The target is an anti-sigma factor antagonist from Planctomycetota.

Target sequence: MADSSLSISDQSGVHVVGFRDNSILDVLTIQKIGRELYELVEKDGKLKIVLDFENVRFLSSQALGVLLTLKRKADKAGAAVVLARLRPELARVFKITNLDKMFAFFDSQDAALAHFGVQPAREEKK

Starting minibinder sequence: DMTLKEMAQIAYNRGEKIFREYKKETPNLSPEEEAYYRHLFGGVFLYLIAIERGLGPEEAKELKKILEELLKEQ

All structures and binding effects described here are model predictions, and experiments might show something different.

## Variant 1: I51Q

I51Q was predicted to be neutral. In the starting design, I51 on the binder's second helix rested against the target's L68 and R72. Glutamine gave up L68 and only grazed R72, while the binder's L40 picked up a contact with target S61. Trading a hydrophobic side chain for a polar one at so little cost suggests that position 51 contributed only modestly. The starting design remained the running best.

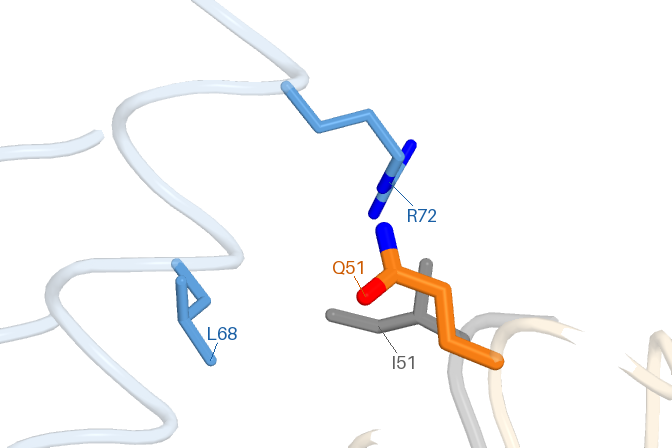
I51Q near target L68 and R72, with the old side chain in gray, the new one in orange and target residues in blue. The close-ups each come from a single predicted structure, whose polar contacts are dashed; only those that persist from model to model count as bonds in the text.

## Variant 2: L40D + F41V + Y47D

The combination L40D + F41V + Y47D was predicted to be deleterious. All three swaps fell on helix 2. L40 had lain against the target's L64 and V93, F41 against V93, I96 and T97, and Y47 along S61, Q62 and G65. The variant could not be placed reliably on the target, so its new contacts are unknown. Burying aspartate among hydrophobic residues is costly, and valine has less reach than phenylalanine, but no single swap could be blamed.

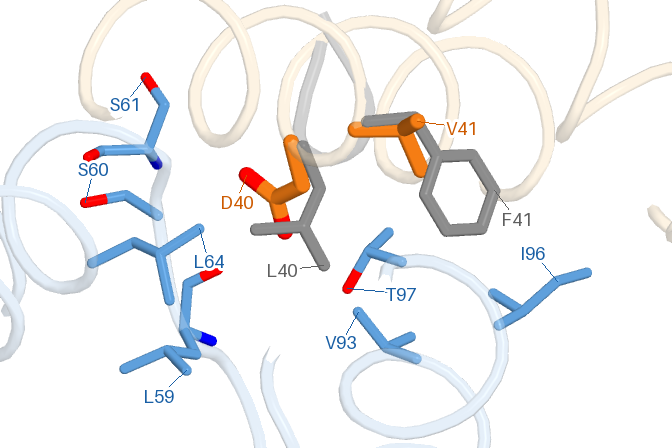
L40D and F41V laid onto the earlier design's pose, near target L64, V93, I96 and T97.

## Variant 3: I51F + K64R

The prediction for I51F + K64R was neutral. F51 traded the target's L68 for M102, stayed against R72 and hydrogen-bonded to it through its own backbone. On helix 3, R64 kept the lysine's contact with target Q62 and added a hydrogen bond to it. Elsewhere, the binder's F45 reached target T97, but Y22 and F41 lost touch with target I96, and Y37 with V93. The gains and losses may have cancelled, and neither swap was kept.

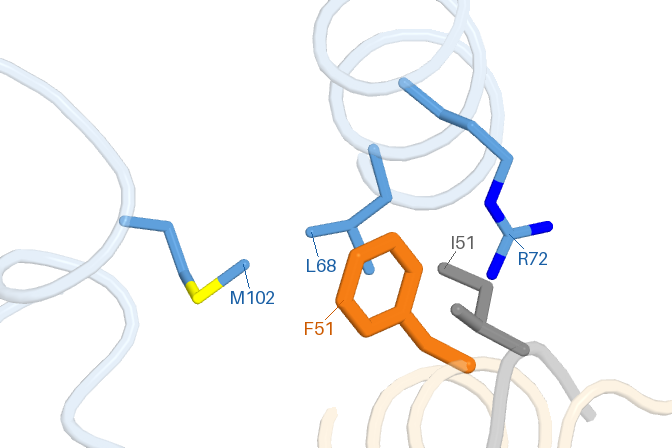
I51F beside target L68, R72 and M102.

## Variant 4: Y22Q + Y47H

Together, Y22Q + Y47H were predicted to be deleterious. Y22, on helix 1, had hydrogen-bonded to the target's R92 and leaned on both R92 and I96, while Y47 had covered the stretch around target Q62. No dependable binding geometry emerged for the variant. Glutamine can still form hydrogen bonds but lacks tyrosine's broad ring, which may have mattered beside I96. Its effect could not be separated from that of the histidine.

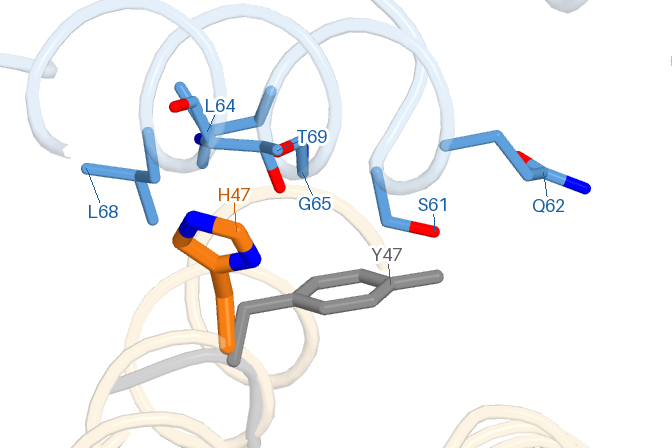
Y47H laid onto the earlier design's pose, near target S61, Q62 and G65.

## Variant 5: F45L

On its own, F45L was predicted to be deleterious. F45, on helix 2, had no consistent contact with the target in the starting design, yet with leucine there the modelled complex became uncertain. The contacts do not explain this. The ring may have supported neighbouring side chains or the binder's fold, so a residue without an obvious partner is not necessarily free to change.

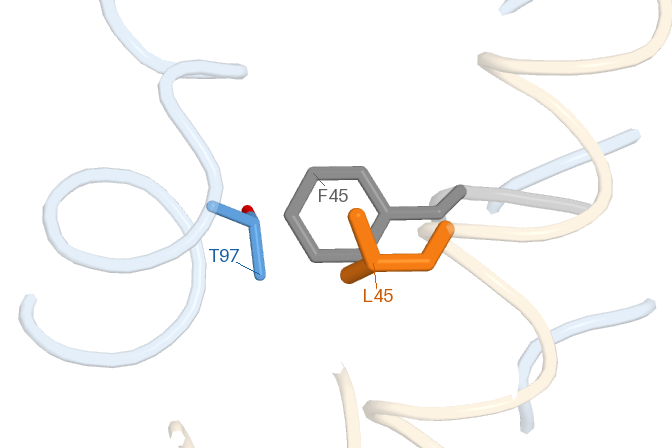
F45L near target T97.

## Variant 6: F41W + L48R

F41W + L48R was also predicted to be deleterious. In the running best, F41 sat against the target's V93, I96 and T97, and L48, two turns along helix 2, met target L99. The variant had no well-defined position on the target. Tryptophan may have been too bulky for the space phenylalanine filled, and arginine would have brought a charge next to a leucine. Either could account for the result.

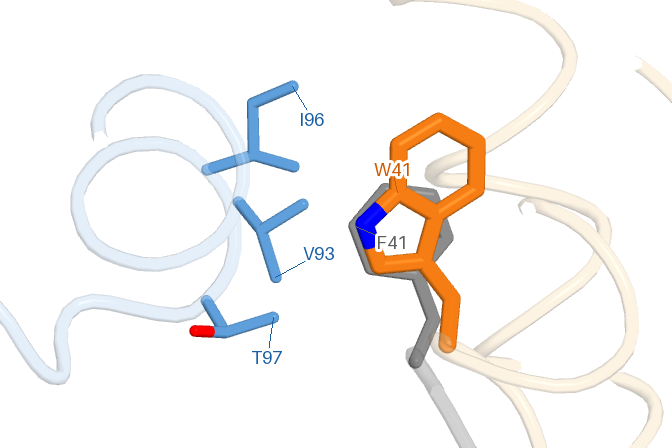
F41W beside target V93, I96 and T97.

## Variant 7: L40M + F41L

A deleterious effect was predicted for L40M + F41L. These helix 2 neighbours had flanked the target's V93, with L40 extending to L64 and F41 to I96 and T97. Both replacements were hydrophobic, yet the binder's placement again became unreliable. This suggests that shape mattered as well as hydrophobicity in at least one of the two positions: methionine is more flexible than leucine, and leucine lacks phenylalanine's flat face.

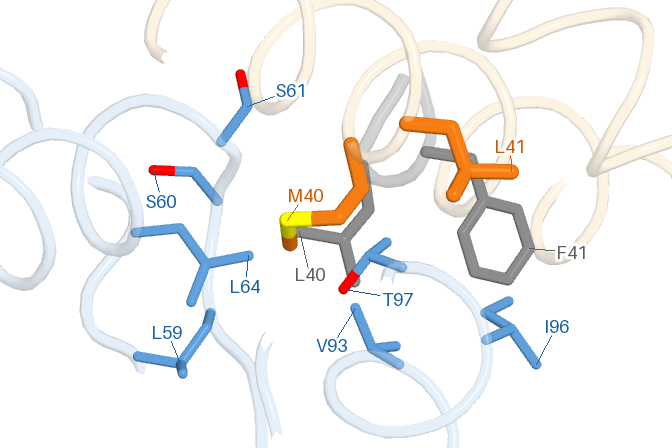
L40M and F41L near target L64, V93, I96 and T97.

## Variant 8: V44I + K64R + L71V

V44I + K64R + L71V was predicted to be strongly beneficial. On helix 2, V44 had touched the target's T97 and L99. Isoleucine, one carbon larger, kept both and also reached target L64. R64 stayed against target Q62 and formed a hydrogen bond to S61. Position 71, on helix 3, had no lasting target contact before or after.

The surrounding interface shifted too. The binder's Y22 gained a hydrogen bond to the backbone of target E89 and a contact with V93, and L40 met target S61, while Y47 lost S61 and I51 lost L68. Better filling of the hydrophobic patch by I44 is a plausible reason for the gain, though no swap was tested alone. All three were carried forward into the new running best.

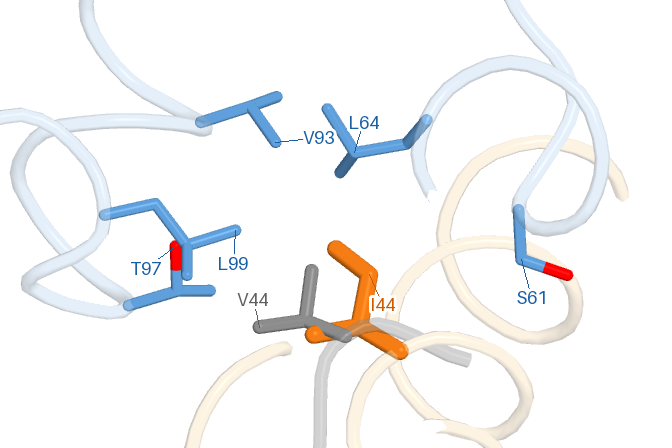
V44I among target L64, T97 and L99.

## Variant 9: L40N + F41I

For L40N + F41I, the predicted effect was strongly deleterious. In the running best, L40 lay against the target's S60, S61 and V93, and F41 still covered V93, I96 and T97. No trustworthy arrangement of the complex was found after the swaps. Asparagine put a polar amide where leucine had met V93, and isoleucine replaced a broad ring with a shorter, branched group. As in variants 2 and 7, this pair of positions appeared hard to change together.

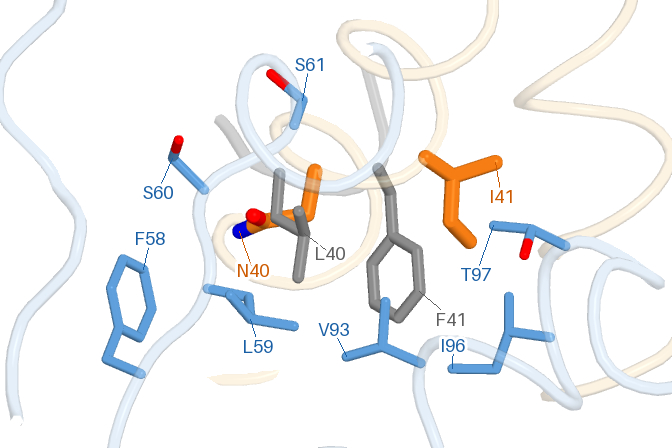
L40N and F41I near target S60, S61, V93, I96 and T97.

## Variant 10: E21F

The single swap E21F was predicted to be strongly deleterious. E21, on helix 1, had touched the target's I96, and phenylalanine did the same. The losses appeared nearby: the binder's Y22 no longer hydrogen-bonded to the backbone of target E89, and both Y22 and Y37 came away from V93. An aromatic ring can look like a natural partner for isoleucine, but here its bulk probably disturbed the seating of its neighbours.

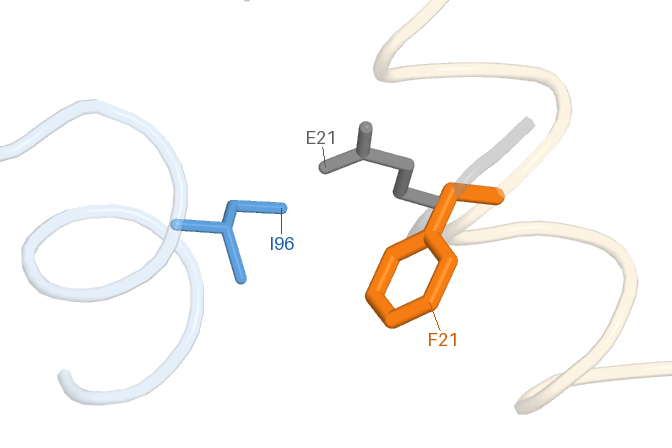
E21F beside target I96.

## Variant 11: I18A

I18A was predicted to be beneficial. I18, a turn before E21 on helix 1, had pressed against the target's I96, which alanine only just reached. In exchange, the binder's E25 came into contact with target R92, and F45 with T97. Removing bulk may have let the helices settle more comfortably around I96, so giving up a hydrophobic contact need not be a loss overall. The swap was kept, and this variant became the running best.

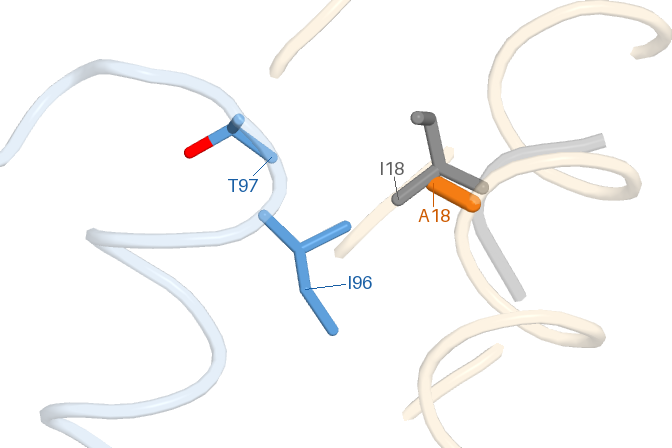
I18A near target I96 and T97.

## Variant 12: E21D + Y22F + L40A

The set E21D + Y22F + L40A was predicted to be strongly deleterious. The shorter D21 hardly reached the target's I96. F22 lay against target E89, R92 and I96, but it lost V93 and, lacking a hydroxyl, the hydrogen bond to the E89 backbone. A40 retained none of the leucine's contacts with target S60, S61 and V93.

Elsewhere, the binder's E33 and Y37 met target F58, and Y36 hydrogen-bonded to the backbone of S60. However, Y36 no longer nestled against target L59, I44 left L99 and R64 left Q62. The binder seems to have shifted as it lost its hold around V93.

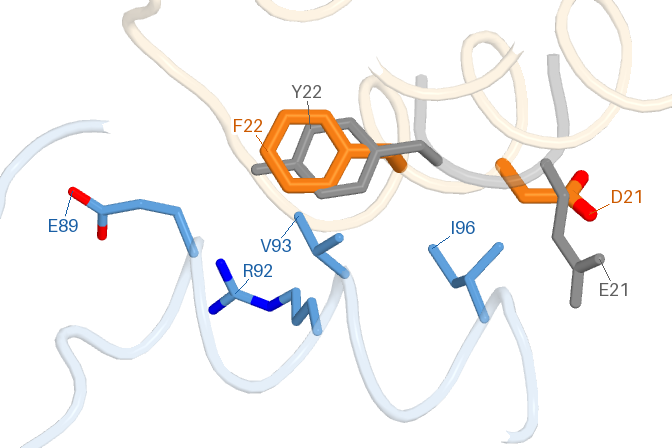
Y22F and E21D near target E89, R92, V93 and I96.

## Variant 13: E21D

Taken alone, E21D was predicted to be neutral. Aspartate again made only marginal contact with the target's I96, and nothing else changed appreciably. That contact therefore seemed dispensable, with a small acidic residue tolerated where phenylalanine was not. The result also points to Y22F, L40A or the combination of swaps as the source of the loss in variant 12. The running best kept E21.

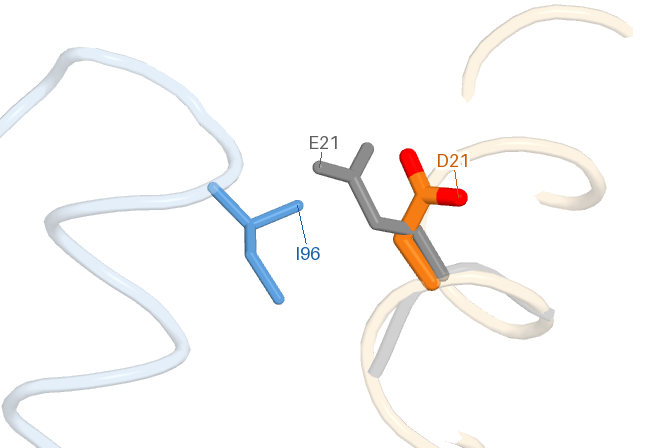
E21D beside target I96.

## Variant 14: A18Y + Y36M + R64T

A18Y + Y36M + R64T came out as strongly deleterious in the prediction. Y36, on helix 2, had rested on the target's loop residues F58 and L59 and hydrogen-bonded to the L59 backbone. R64 had engaged target S61 and Q62, and A18 had left room beside I96. The variant could not be positioned with any certainty. Methionine has neither tyrosine's ring nor its hydroxyl, threonine lacks arginine's reach, and tyrosine put bulk back at position 18, so each swap was a possible cause.

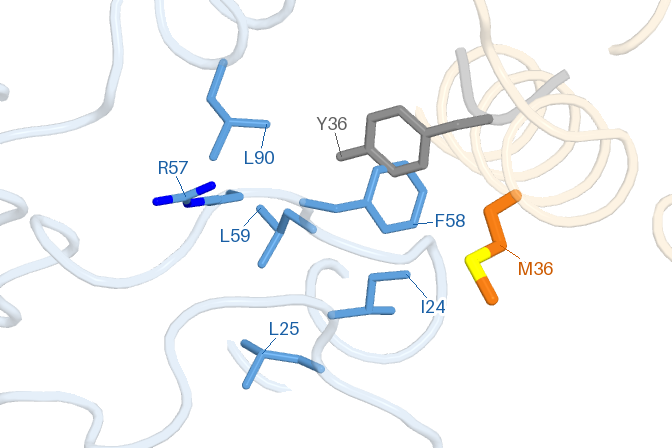
Y36M near target L25, R57, F58 and L59.

## Variant 15: Y22V + E25M

The pair Y22V + E25M was predicted to be deleterious. V22 held on to the target's I96 but lost R92, V93 and the hydrogen bond to the E89 backbone. One turn along helix 1, M25 still touched target R92 but could not form the salt bridge that glutamate had made. The binder's loop residue T26 also lost its hydrogen bond to R92, and R64 slipped off target Q62. Stripping polar partners from R92 and E89 probably contributed, though the two swaps were not separated.

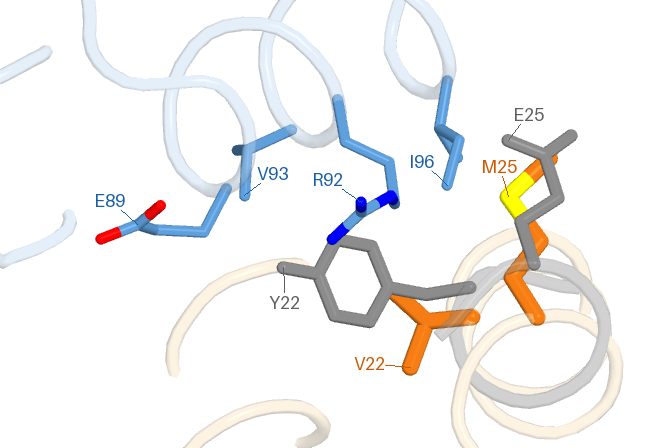
Y22V and E25M near target E89, R92, V93 and I96.

## Variant 16: I44V + F45L + R64K

A deleterious outcome was predicted for I44V + F45L + R64K, which reversed two swaps from variant 8. V44 touched the same target residues as isoleucine had: L64, T97 and L99. L45 only brushed T97, and K64 lost the hydrogen bond to target S61 and most of the contact with Q62. The binder's L40 gained target L64, but the salt bridge from E25 to target R92 disappeared. Because F45L had been unfavorable alone in variant 5, the loss could not be assigned to the reversals.

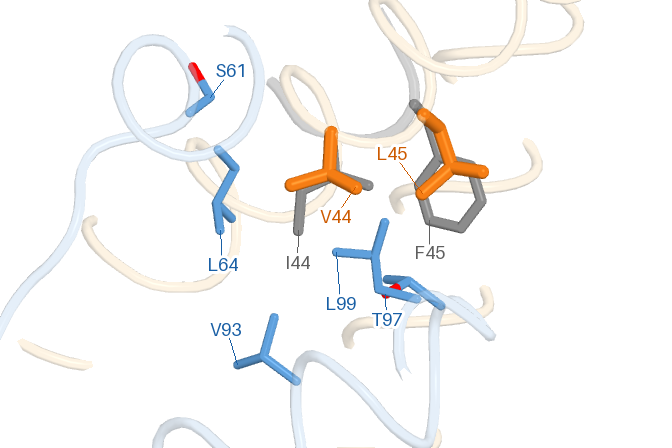
I44V and F45L near target L64, T97 and L99.

## Variant 17: Y36R + F45W + Y47W

Y36R + F45W + Y47W was predicted to be strongly deleterious. R36 kept the target's F58 but lost both the contact with L59 and the hydrogen bond to its backbone. W45 failed to hold target T97. W47 stayed over target G65 and added a hydrogen bond to the S61 backbone, while the binder's E25 lost its salt bridge to R92. The new bond apparently did not make up for the weakened contacts along the rest of the interface.

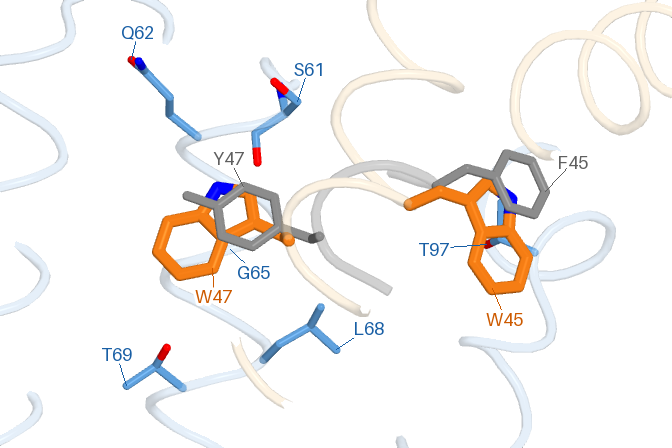
Y47W and F45W near target S61, G65 and T97.

## Variant 18: Y47E + L63V

The prediction for Y47E + L63V was beneficial. In the running best, Y47 touched only the target's G65, and glutamate preserved that contact. Position 63, on helix 3, had no consistent target partner as either leucine or valine. The contacts do not explain the gain. Glutamate may suit a partly exposed site better than an underused ring, or V63 may have acted within the binder. Both swaps were carried forward.

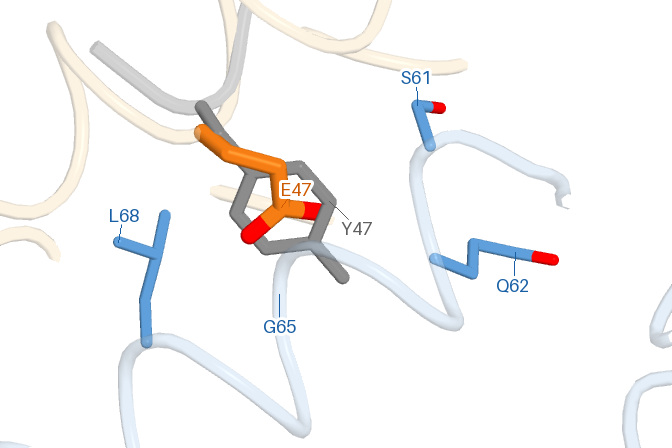
Y47E near target S61, Q62, G65 and L68.

## What the predictions favor

Variant 18 was the best design overall, with a confidently modelled interface and a large predicted improvement over the start. It carried I18A + V44I + Y47E + L63V + K64R + L71V.

Final sequence: DMTLKEMAQIAYNRGEKAFREYKKETPNLSPEEEAYYRHLFGGIFLELIAIERGLGPEEAKEVRKILEELVKEQ

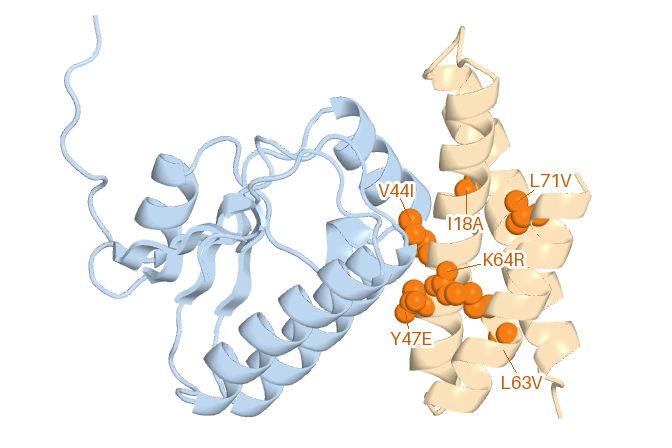
The final complex, with the target in pale blue, the binder in pale orange and the side chains that differ from the start as orange spheres.

The predictions favored a closely fitted hydrophobic centre on helix 2, facing the target's L64, V93, I96, T97 and L99. This meant leucine at binder position 40, phenylalanine at 41 and 45, and isoleucine at 44, although the evidence for 40, 41 and 44 came only from combined swaps.

Around that centre, they favored side chains that combine surface contact with a polar bond. Binder Y22 and Y36 reached the backbones of target E89 and L59, E25 and T26 engaged target R92, and R64 bonded to target S61. A small residue was preferred at binder position 18, glutamate or aspartate suited 21, and glutamate was accommodated at 47. Position 51 was comparatively forgiving.

The predictions argued against crowding the target's I96 with bulky residues from binder positions 18 and 21, and against replacing F45 with leucine. Variants that made position 40 small or polar, changed F41, or removed the tyrosine at 22 or 36 all fared worse, always alongside other swaps, so those residues are the safest to leave in place.